The target is a DUF413 domain-containing protein from Shewanella, possibly a single domain of it. Its binding site consists mainly of a loop and the adjoining helix, where nonpolar side chains and exposed backbone lie beside glutamates and amides.

Target sequence: MSNLKFRLSASHFYDDANFPRGFNRCGEFTRVQAELLTLYGLNMRALAAGMLLAENEEEQHFINVVNGIEAANTLIEFTWLKYMSLVTTPKRFFSLSGERNLSKQPALMPSSEY

Starting binder: SKAAERRLRAQVLARINKRIKALKGDKRAQRRAYRLLRRLKKVKGKKAFLRRAQRINRRVMKKLMALQ

The predicted pose of the binder on its target:
């Protein structure tokens, strides 16, 4: 089940304000990515915010990716970066024909935070 | 592995140090945190090191949030 060294969170992660139908039903995440957010998202958030320190190199790499020091290379990392881009990027309407150009900036975590 | 543990320790120490530097608004707390960091550098076991590191981190992050 979890061969990942990334620690399973103590409870499930949800974000009803931004994803009222859940991660799997928003069109932005695969079923696997939605499951990763649910099972690991509290620890992803805590590591990204600096409230939780890494206990292994996989978690430390995640922190480095969030801080813009290293490139993402795991599904957990791509999933969290996608989640953050969706919850921090204002929605924009560019035309009546639909949305465009919102699927960019995968490494949007610059900044002086850890 | 031994190399992996060394890298992890170095990165954890660097991260705590950066957060202590951010406590510049509370010099007393900053000095206390630097003393704790110096002791942490001497802790030998991986699990003991990580447990102590997380305690220091929680203390420093609590102070940082209070400064906001």
């Amino acid at each position: 089940m979890s061969n990942l060294k990334f620690r399973l969170s103590a409870s499930h992660f949800y974000d009803d304000a931004n994803f009222p139908r859940g991660f799997n039903r928003c069109g932005e995440f695969t079923r696997v990515q939605a499951e990763l957010l649910t099972l690991y998202g509290l620890n992803m958030r805590a590591l990204a915010a600096g409230m939780l320190l890494a206990e292994n190199e996989e978690e430390q790499h995640f922190i480095n990716v969030v801080n813009g020091i290293e490139a993402a290379n795991t599904l957990i990392e791509f999933t969290w970066l996608k989640y953050m881009s969706l919850v921090t990027t204002p929605k924009r309407f560019f035309s009546l024909s639909g949305e465009r150009n919102l699927s960019k900036q995968p490494a949007l975590m610059p900044s002086s935070e850890y | 592995s031994k190399a992996a543990e060394r890298r992890l320790r170095a990165q954890v120490l660097a991260r705590i140090n950066k957060r202590i530097k951010a406590l510049k608004g509370d010099k007393r707390a900053q000095r206390r945190a630097y003393r704790l960091l110096r002791r942490l550098k001497k802790v030998k076991g991986k699990k003991a090191f990580l447990r102590r590191a997380q305690r220091i981190n929680r203390r420093v992050m609590k102070k940082l949030m209070a400064l906001q």

The 68-residue minibinder began with its first and third helices against the target's Gly50–Asn56 loop and helical residues Glu57 to Asn64. Each step mutated the best design so far, the incumbent. All structures and binding effects here were computed, not measured in a laboratory.

## Step 1: positions 8, 54 and 57

Mutating leucine 8 to phenylalanine, glutamine 54 to glutamate and asparagine 57 to alanine was predicted to weaken binding greatly. No reliable pose emerged. The binder's Gln54 and Asn57 had hydrogen-bonded to the target loop's backbone, and neither replacement side chain can donate such a bond, though the bulkier residue 8 may also have mattered.

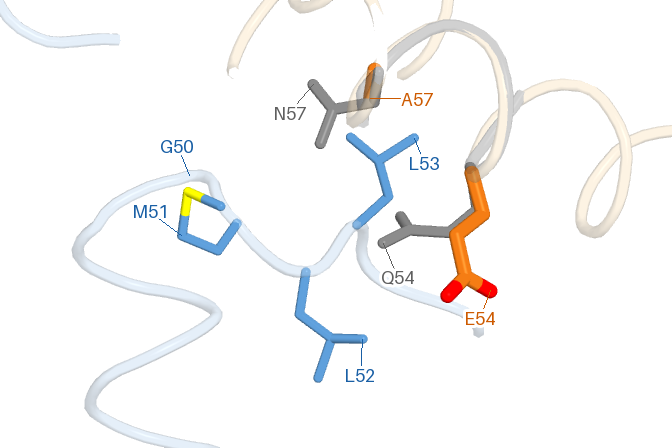
Binder Gln54 to glutamate and Asn57 to alanine on the earlier pose, by target Gly50–Leu53, with old side chains gray, new ones orange and target residues blue. Dashes in these pictures mark polar contacts in a single prediction; the description keeps to bonds found in a majority of the models.

## Step 2: positions 7, 11 and 16

Arginine 7 to leucine, glutamine 11 to asparagine and isoleucine 16 to threonine were together expected to hurt badly. The original residues had supplied a salt bridge to target Glu57, a hydrogen bond to Asn64 and packing against Leu53, respectively. Disturbing any of these could explain why the complex became uncertain.

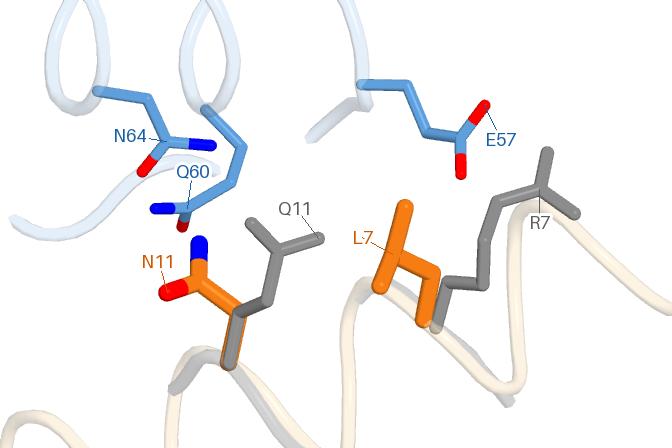
Binder Gln11 to asparagine and Arg7 to leucine on the earlier pose, by target Glu57, Gln60 and Asn64.

## Step 3: positions 7, 19 and 54

With arginine 7 to glutamate, arginine 19 to glutamine and glutamine 54 to asparagine, predicted binding was weaker. The salt bridge to target Glu57 vanished, as did residue 19's hydrogen bond to Gly50. The shorter Asn54 kept the bond to target Leu53's backbone but traded Met51's for one to Glu55.

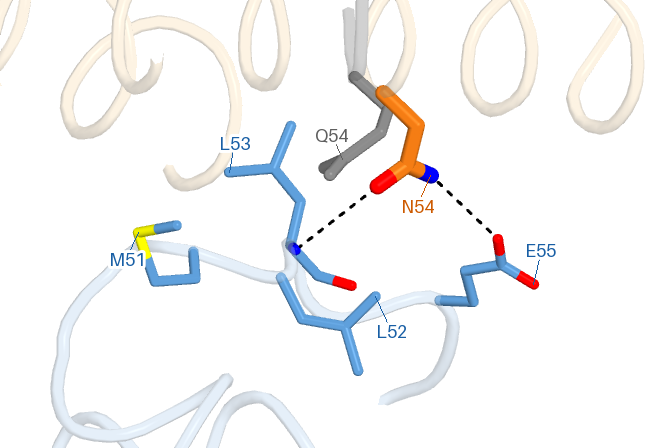
Binder Gln54 to asparagine, by target Met51, Leu52, Leu53 and Glu55.

## Step 4: position 11

Glutamine 11 to lysine was predicted to diminish binding sharply, leaving no dependable pose. Glutamine had rested against target Gln60 and hydrogen-bonded to Asn64. Lysine is longer, charged and unable to accept a hydrogen bond, so it probably suited these amides poorly.

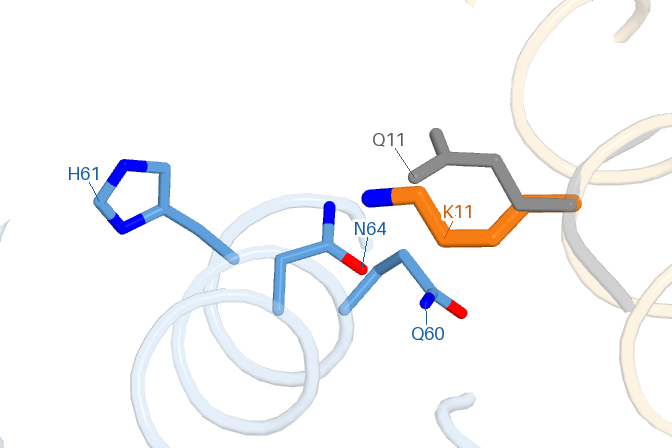
Binder Gln11 to lysine on the earlier pose, by target Gln60, His61 and Asn64.

## Step 5: positions 50, 53 and 65

A variant combining leucine 50 to tyrosine, alanine 53 to methionine and methionine 65 to isoleucine underperformed severely in silico. Binder Leu50 had lain against target Glu55, while the other two only grazed Leu53 and Met51. Enlarging the alanine may have crowded the loop, but the pose was too uncertain to tell.

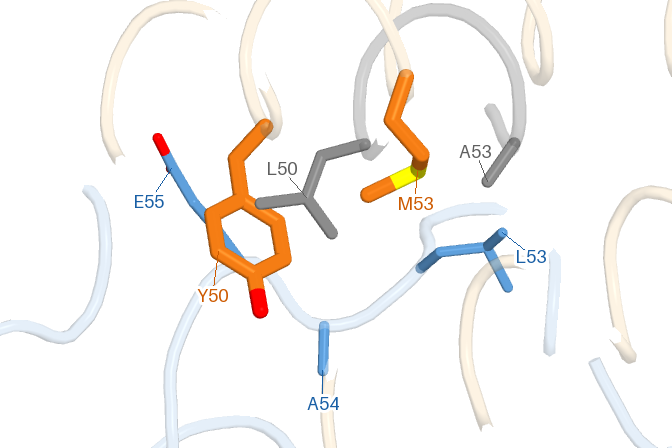
Binder Leu50 to tyrosine and Ala53 to methionine, by target Leu53, Ala54 and Glu55.

## Step 6: positions 15, 39 and 50

Arginine 15 to glutamine, arginine 39 to lysine and leucine 50 to tyrosine were predicted to strengthen binding greatly, and the variant replaced the starting design as incumbent. Residue 15 exchanged packing on target Ile63 for a hydrogen bond to Gln60. Tyr50 sat against Glu55 as leucine had, and residue 39, on the second helix, stayed out of steady contact.

The binder's Gln54 also shifted, leaving target Met51 and Leu52 to pack against Leu53 and bond to Glu55. That arrangement may have helped, but no single mutation could be credited.

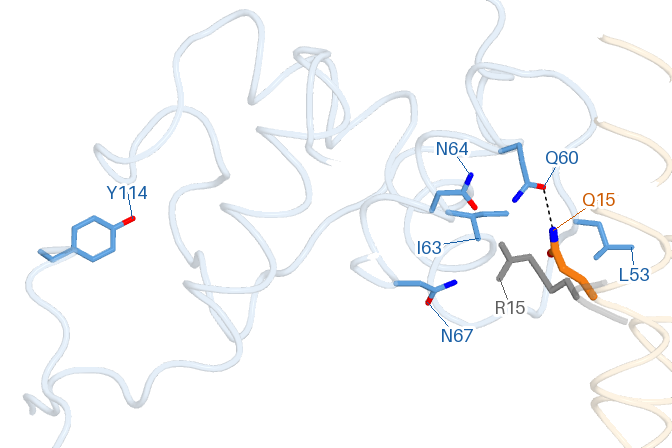
Binder Arg15 to glutamine, by target Leu53, Gln60, Ile63, Asn64, Asn67 and Tyr114.

## Step 7: position 19

Arginine 19 to glutamine, now alone, was expected to help and was carried into the new incumbent. Arginine's packing and hydrogen bond at target Gly50 were lost. However, binder Gln15 moved from target Gln60 onto Leu53, and binder Asn57 gained a bond to Met51's backbone. The smaller side chain perhaps let its neighbours settle against the loop.

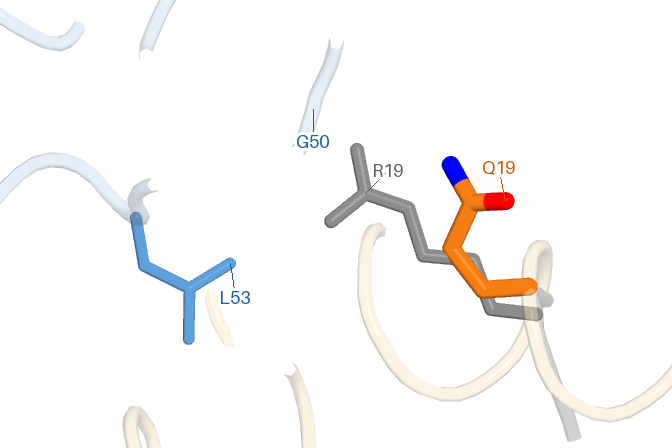
Binder Arg19 to glutamine, by target Gly50 and Leu53.

## Step 8: position 8

Predicted binding was far weaker with leucine 8 to asparagine, and the binder could not be placed reliably. Leucine had packed against target Asn56 and Gln60. Although both are polar, they apparently favoured a nonpolar surface over another amide.

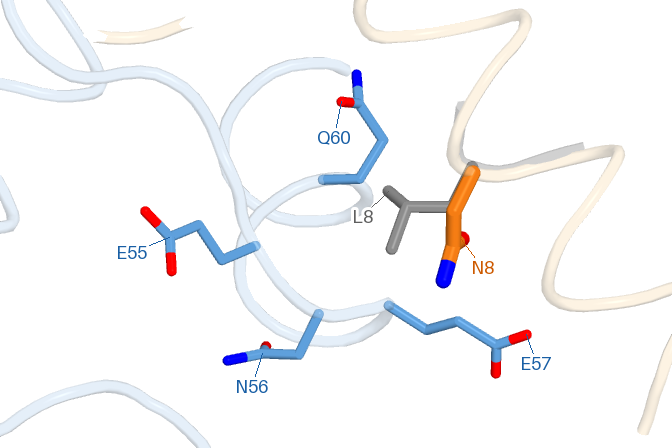
Binder Leu8 to asparagine on the earlier pose, by target Glu55, Asn56, Glu57 and Gln60.

## Step 9: position 7

Arginine 7 to isoleucine was expected to hurt substantially, and gave no trustworthy pose. By now the arginine only brushed target Glu57, so direct contacts did not explain the loss. Its positive charge may still have complemented this acidic patch.

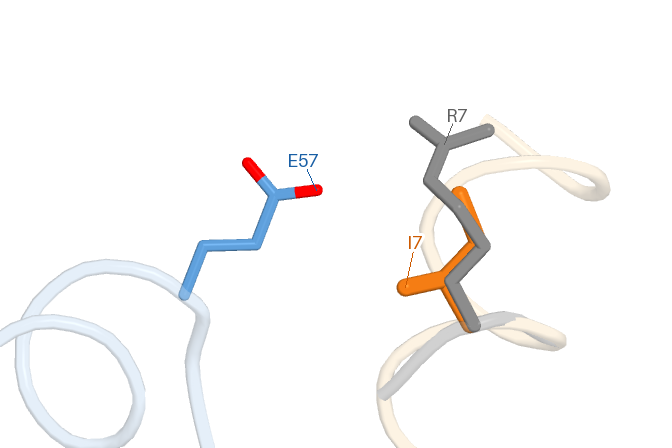
Binder Arg7 to isoleucine on the earlier pose, by target Glu57.

## Step 10: position 8

Leucine 8 to proline underperformed heavily in silico, with no convincing complex. Besides removing leucine's packing against target Asn56 and Gln60, proline lacks a backbone NH and probably distorted the first helix.

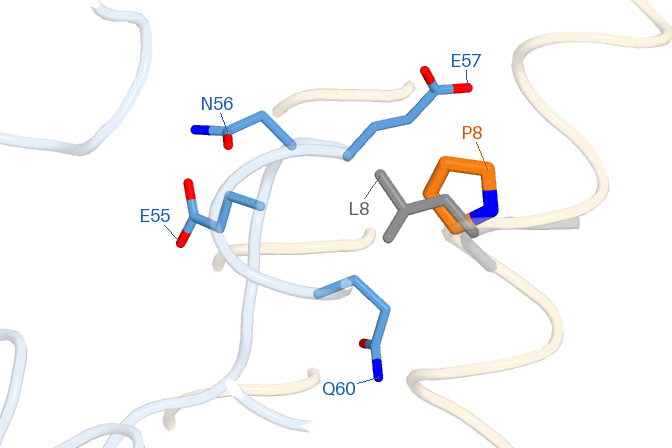
Binder Leu8 to proline on the earlier pose, by target Glu55, Asn56, Glu57 and Gln60.

## Step 11: position 4

Alanine 4 to serine left predicted binding about the same, and the incumbent stayed. Serine hydrogen-bonded to target Glu57, which alanine had scarcely reached. At the interface's edge, such a bond may merely replace one to water.

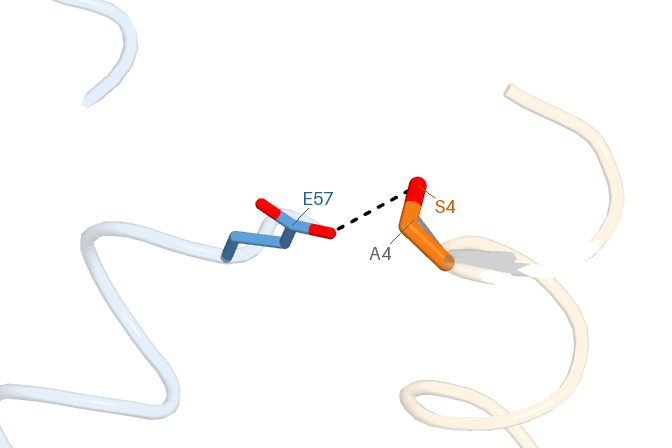
Binder Ala4 to serine, by target Glu57.

## Step 12: positions 7, 15 and 50

Together, arginine 7 to isoleucine, glutamine 15 to leucine and tyrosine 50 to isoleucine were predicted to diminish binding drastically. No clear pose remained to show whether the new residues 15 and 50 could keep the packing on target Leu53 and Glu55. Ile7 alone had already had a comparable effect.

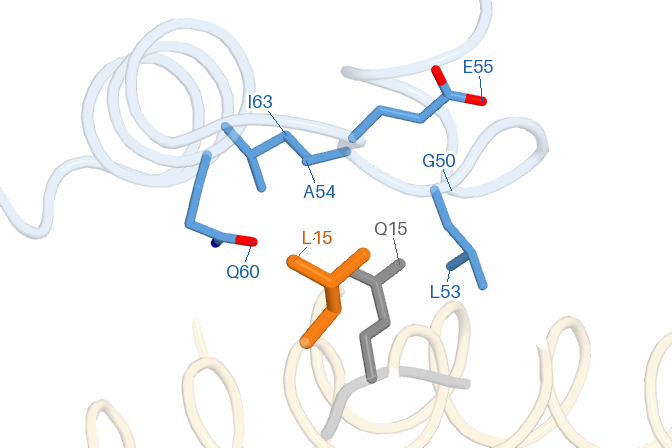
Binder Gln15 to leucine, by target Gly50, Leu53, Ala54, Glu55, Gln60 and Ile63.

## Step 13: position 54

Glutamine 54 to asparagine, by itself, was predicted to weaken binding. The amide retained its contacts with target Leu53 and Glu55, but binder Met61 lost its packing on Gly50. Making the same bonds with a shorter reach may have displaced the third helix.

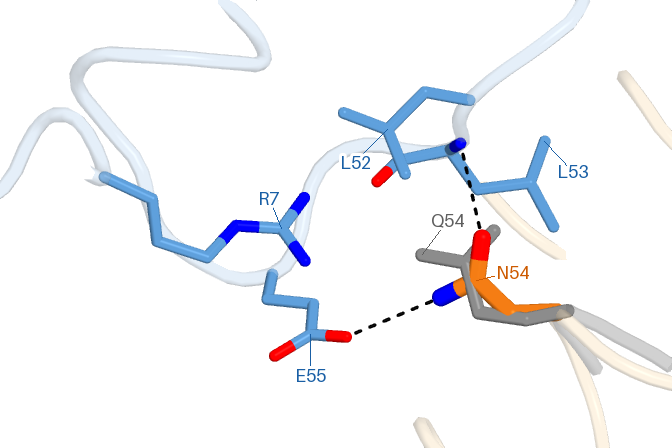
Binder Gln54 to asparagine, by target Arg7, Leu52, Leu53 and Glu55.

## Step 14: positions 8, 53 and 54

Leucine 8 to serine, alanine 53 to glycine and glutamine 54 to asparagine made predicted binding much weaker. The pose became unreliable. Serine offered little surface to target Asn56 and Gln60, and glycine tends to loosen helices, so either could have added to the cost of Asn54.

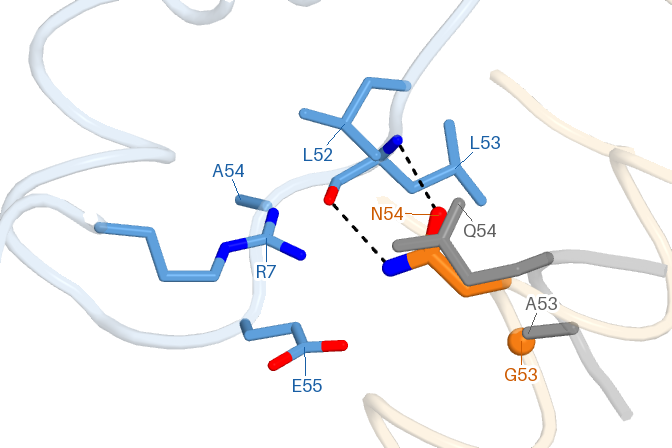
Binder Gln54 to asparagine and Ala53 to glycine, by target Arg7 and Leu52–Glu55.

## Step 15: position 50

With tyrosine 50 to histidine, predicted binding was essentially unchanged, so tyrosine was kept. Histidine also lay against target Glu55, suggesting that either ring sufficed. Added packing from binder Ala4 to target Glu57 and binder Leu8 to Glu55 brought no evident benefit.

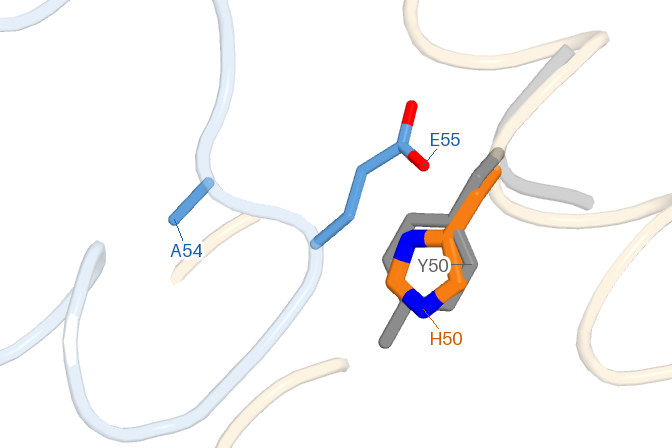
Binder Tyr50 to histidine, by target Ala54 and Glu55.

## Step 16: position 15

Glutamine 15 to phenylalanine was expected to hurt greatly. The ring touched target Gly50 as well as Leu53, but binder Gln54 reverted to its starting contacts, giving up its bond to target Glu55, and binder Asn57 lost its bond to Met51. The extra bulk seemingly disturbed the third helix's fit.

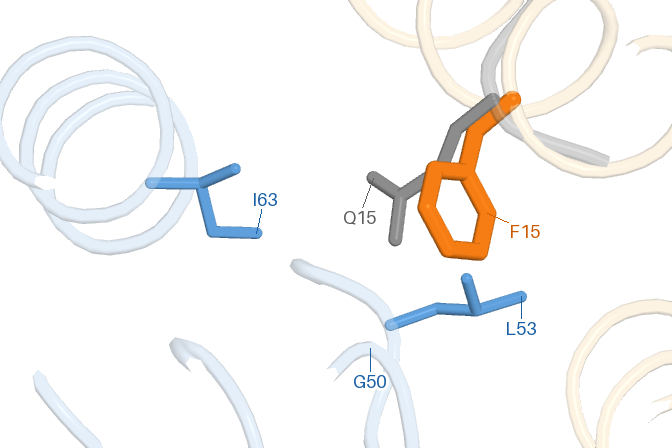
Binder Gln15 to phenylalanine, by target Gly50, Leu53 and Ile63.

## Step 17: position 11

Glutamine 11 to lysine, retried on the current incumbent, underperformed by a wide margin in silico. Again no credible pose formed, reinforcing the inference that target Gln60 and Asn64 preferred a neutral amide.

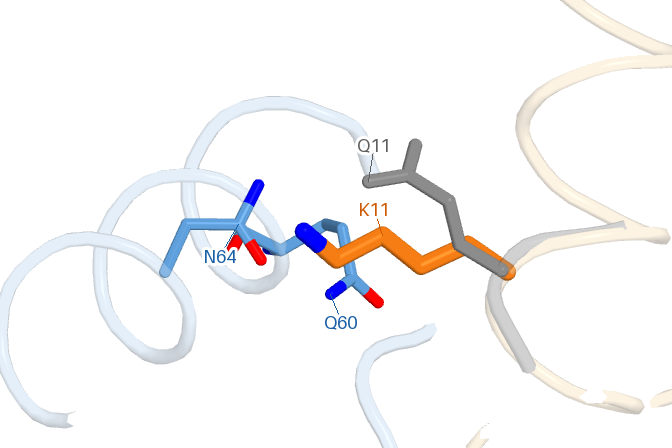
Binder Gln11 to lysine on the earlier pose, by target Gln60 and Asn64.

## Step 18: positions 50, 54 and 57

Tyrosine 50 to tryptophan, glutamine 54 to histidine and asparagine 57 to glutamine were predicted to weaken binding severely. The binder's placement became uncertain. All three enlarged side chains facing the target loop, possibly spoiling the bonds from residues 54 and 57 to its backbone.

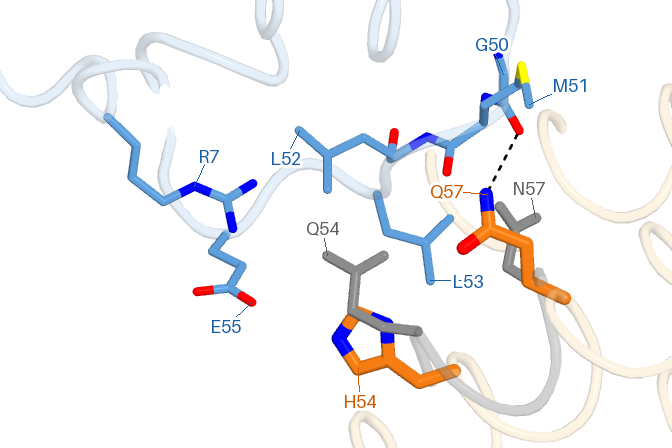
Binder Asn57 to glutamine and Gln54 to histidine, by target Arg7, Gly50–Leu53 and Glu55.

## What the predictions favoured

The best design came from step 7 and carried Gln15, Gln19, Lys39 and Tyr50. Its interface was modelled confidently, with predicted binding far stronger than at the start.

Final binder: SKAAERRLRAQVLAQINKQIKALKGDKRAQRRAYRLLRKLKKVKGKKAFYRRAQRINRRVMKKLMALQ

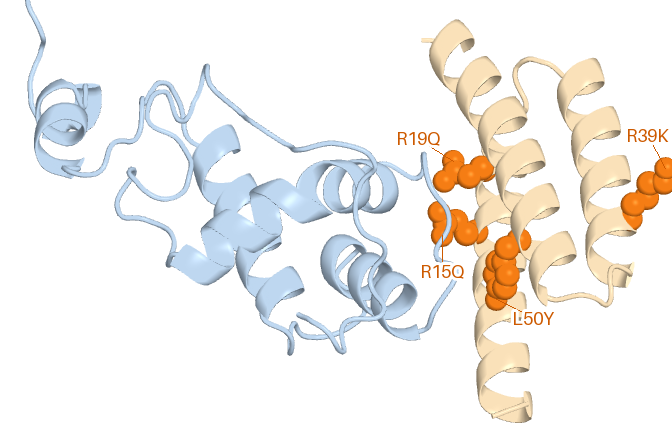
The final complex, with the target pale blue, the binder pale orange and side chains differing from the start as orange spheres.

On the binder's first helix, the predictions favoured Leu8 against target Asn56 and Gln60, the amide of Gln11 bonded to Asn64, and Gln15 and Ile16 around Leu53. On the third, they favoured amides of the right reach: Gln54 bonded to target Glu55 and Leu53's backbone, and Asn57 to the backbone of Gly50 and Met51. A tyrosine or histidine ring at binder position 50 covered target Glu55, while Met61 lay against Gly50 and Met51. Ile16, Asn57 and Met61 were never tested singly.

The predictions also favoured keeping binder Arg7 and having glutamine rather than arginine at 19. They disfavoured asparagine or proline at 8, lysine at 11, phenylalanine at 15 and shortening Gln54. Extra contacts alone brought no predicted gain; the fit of the binder's amides along the target loop appeared to matter more.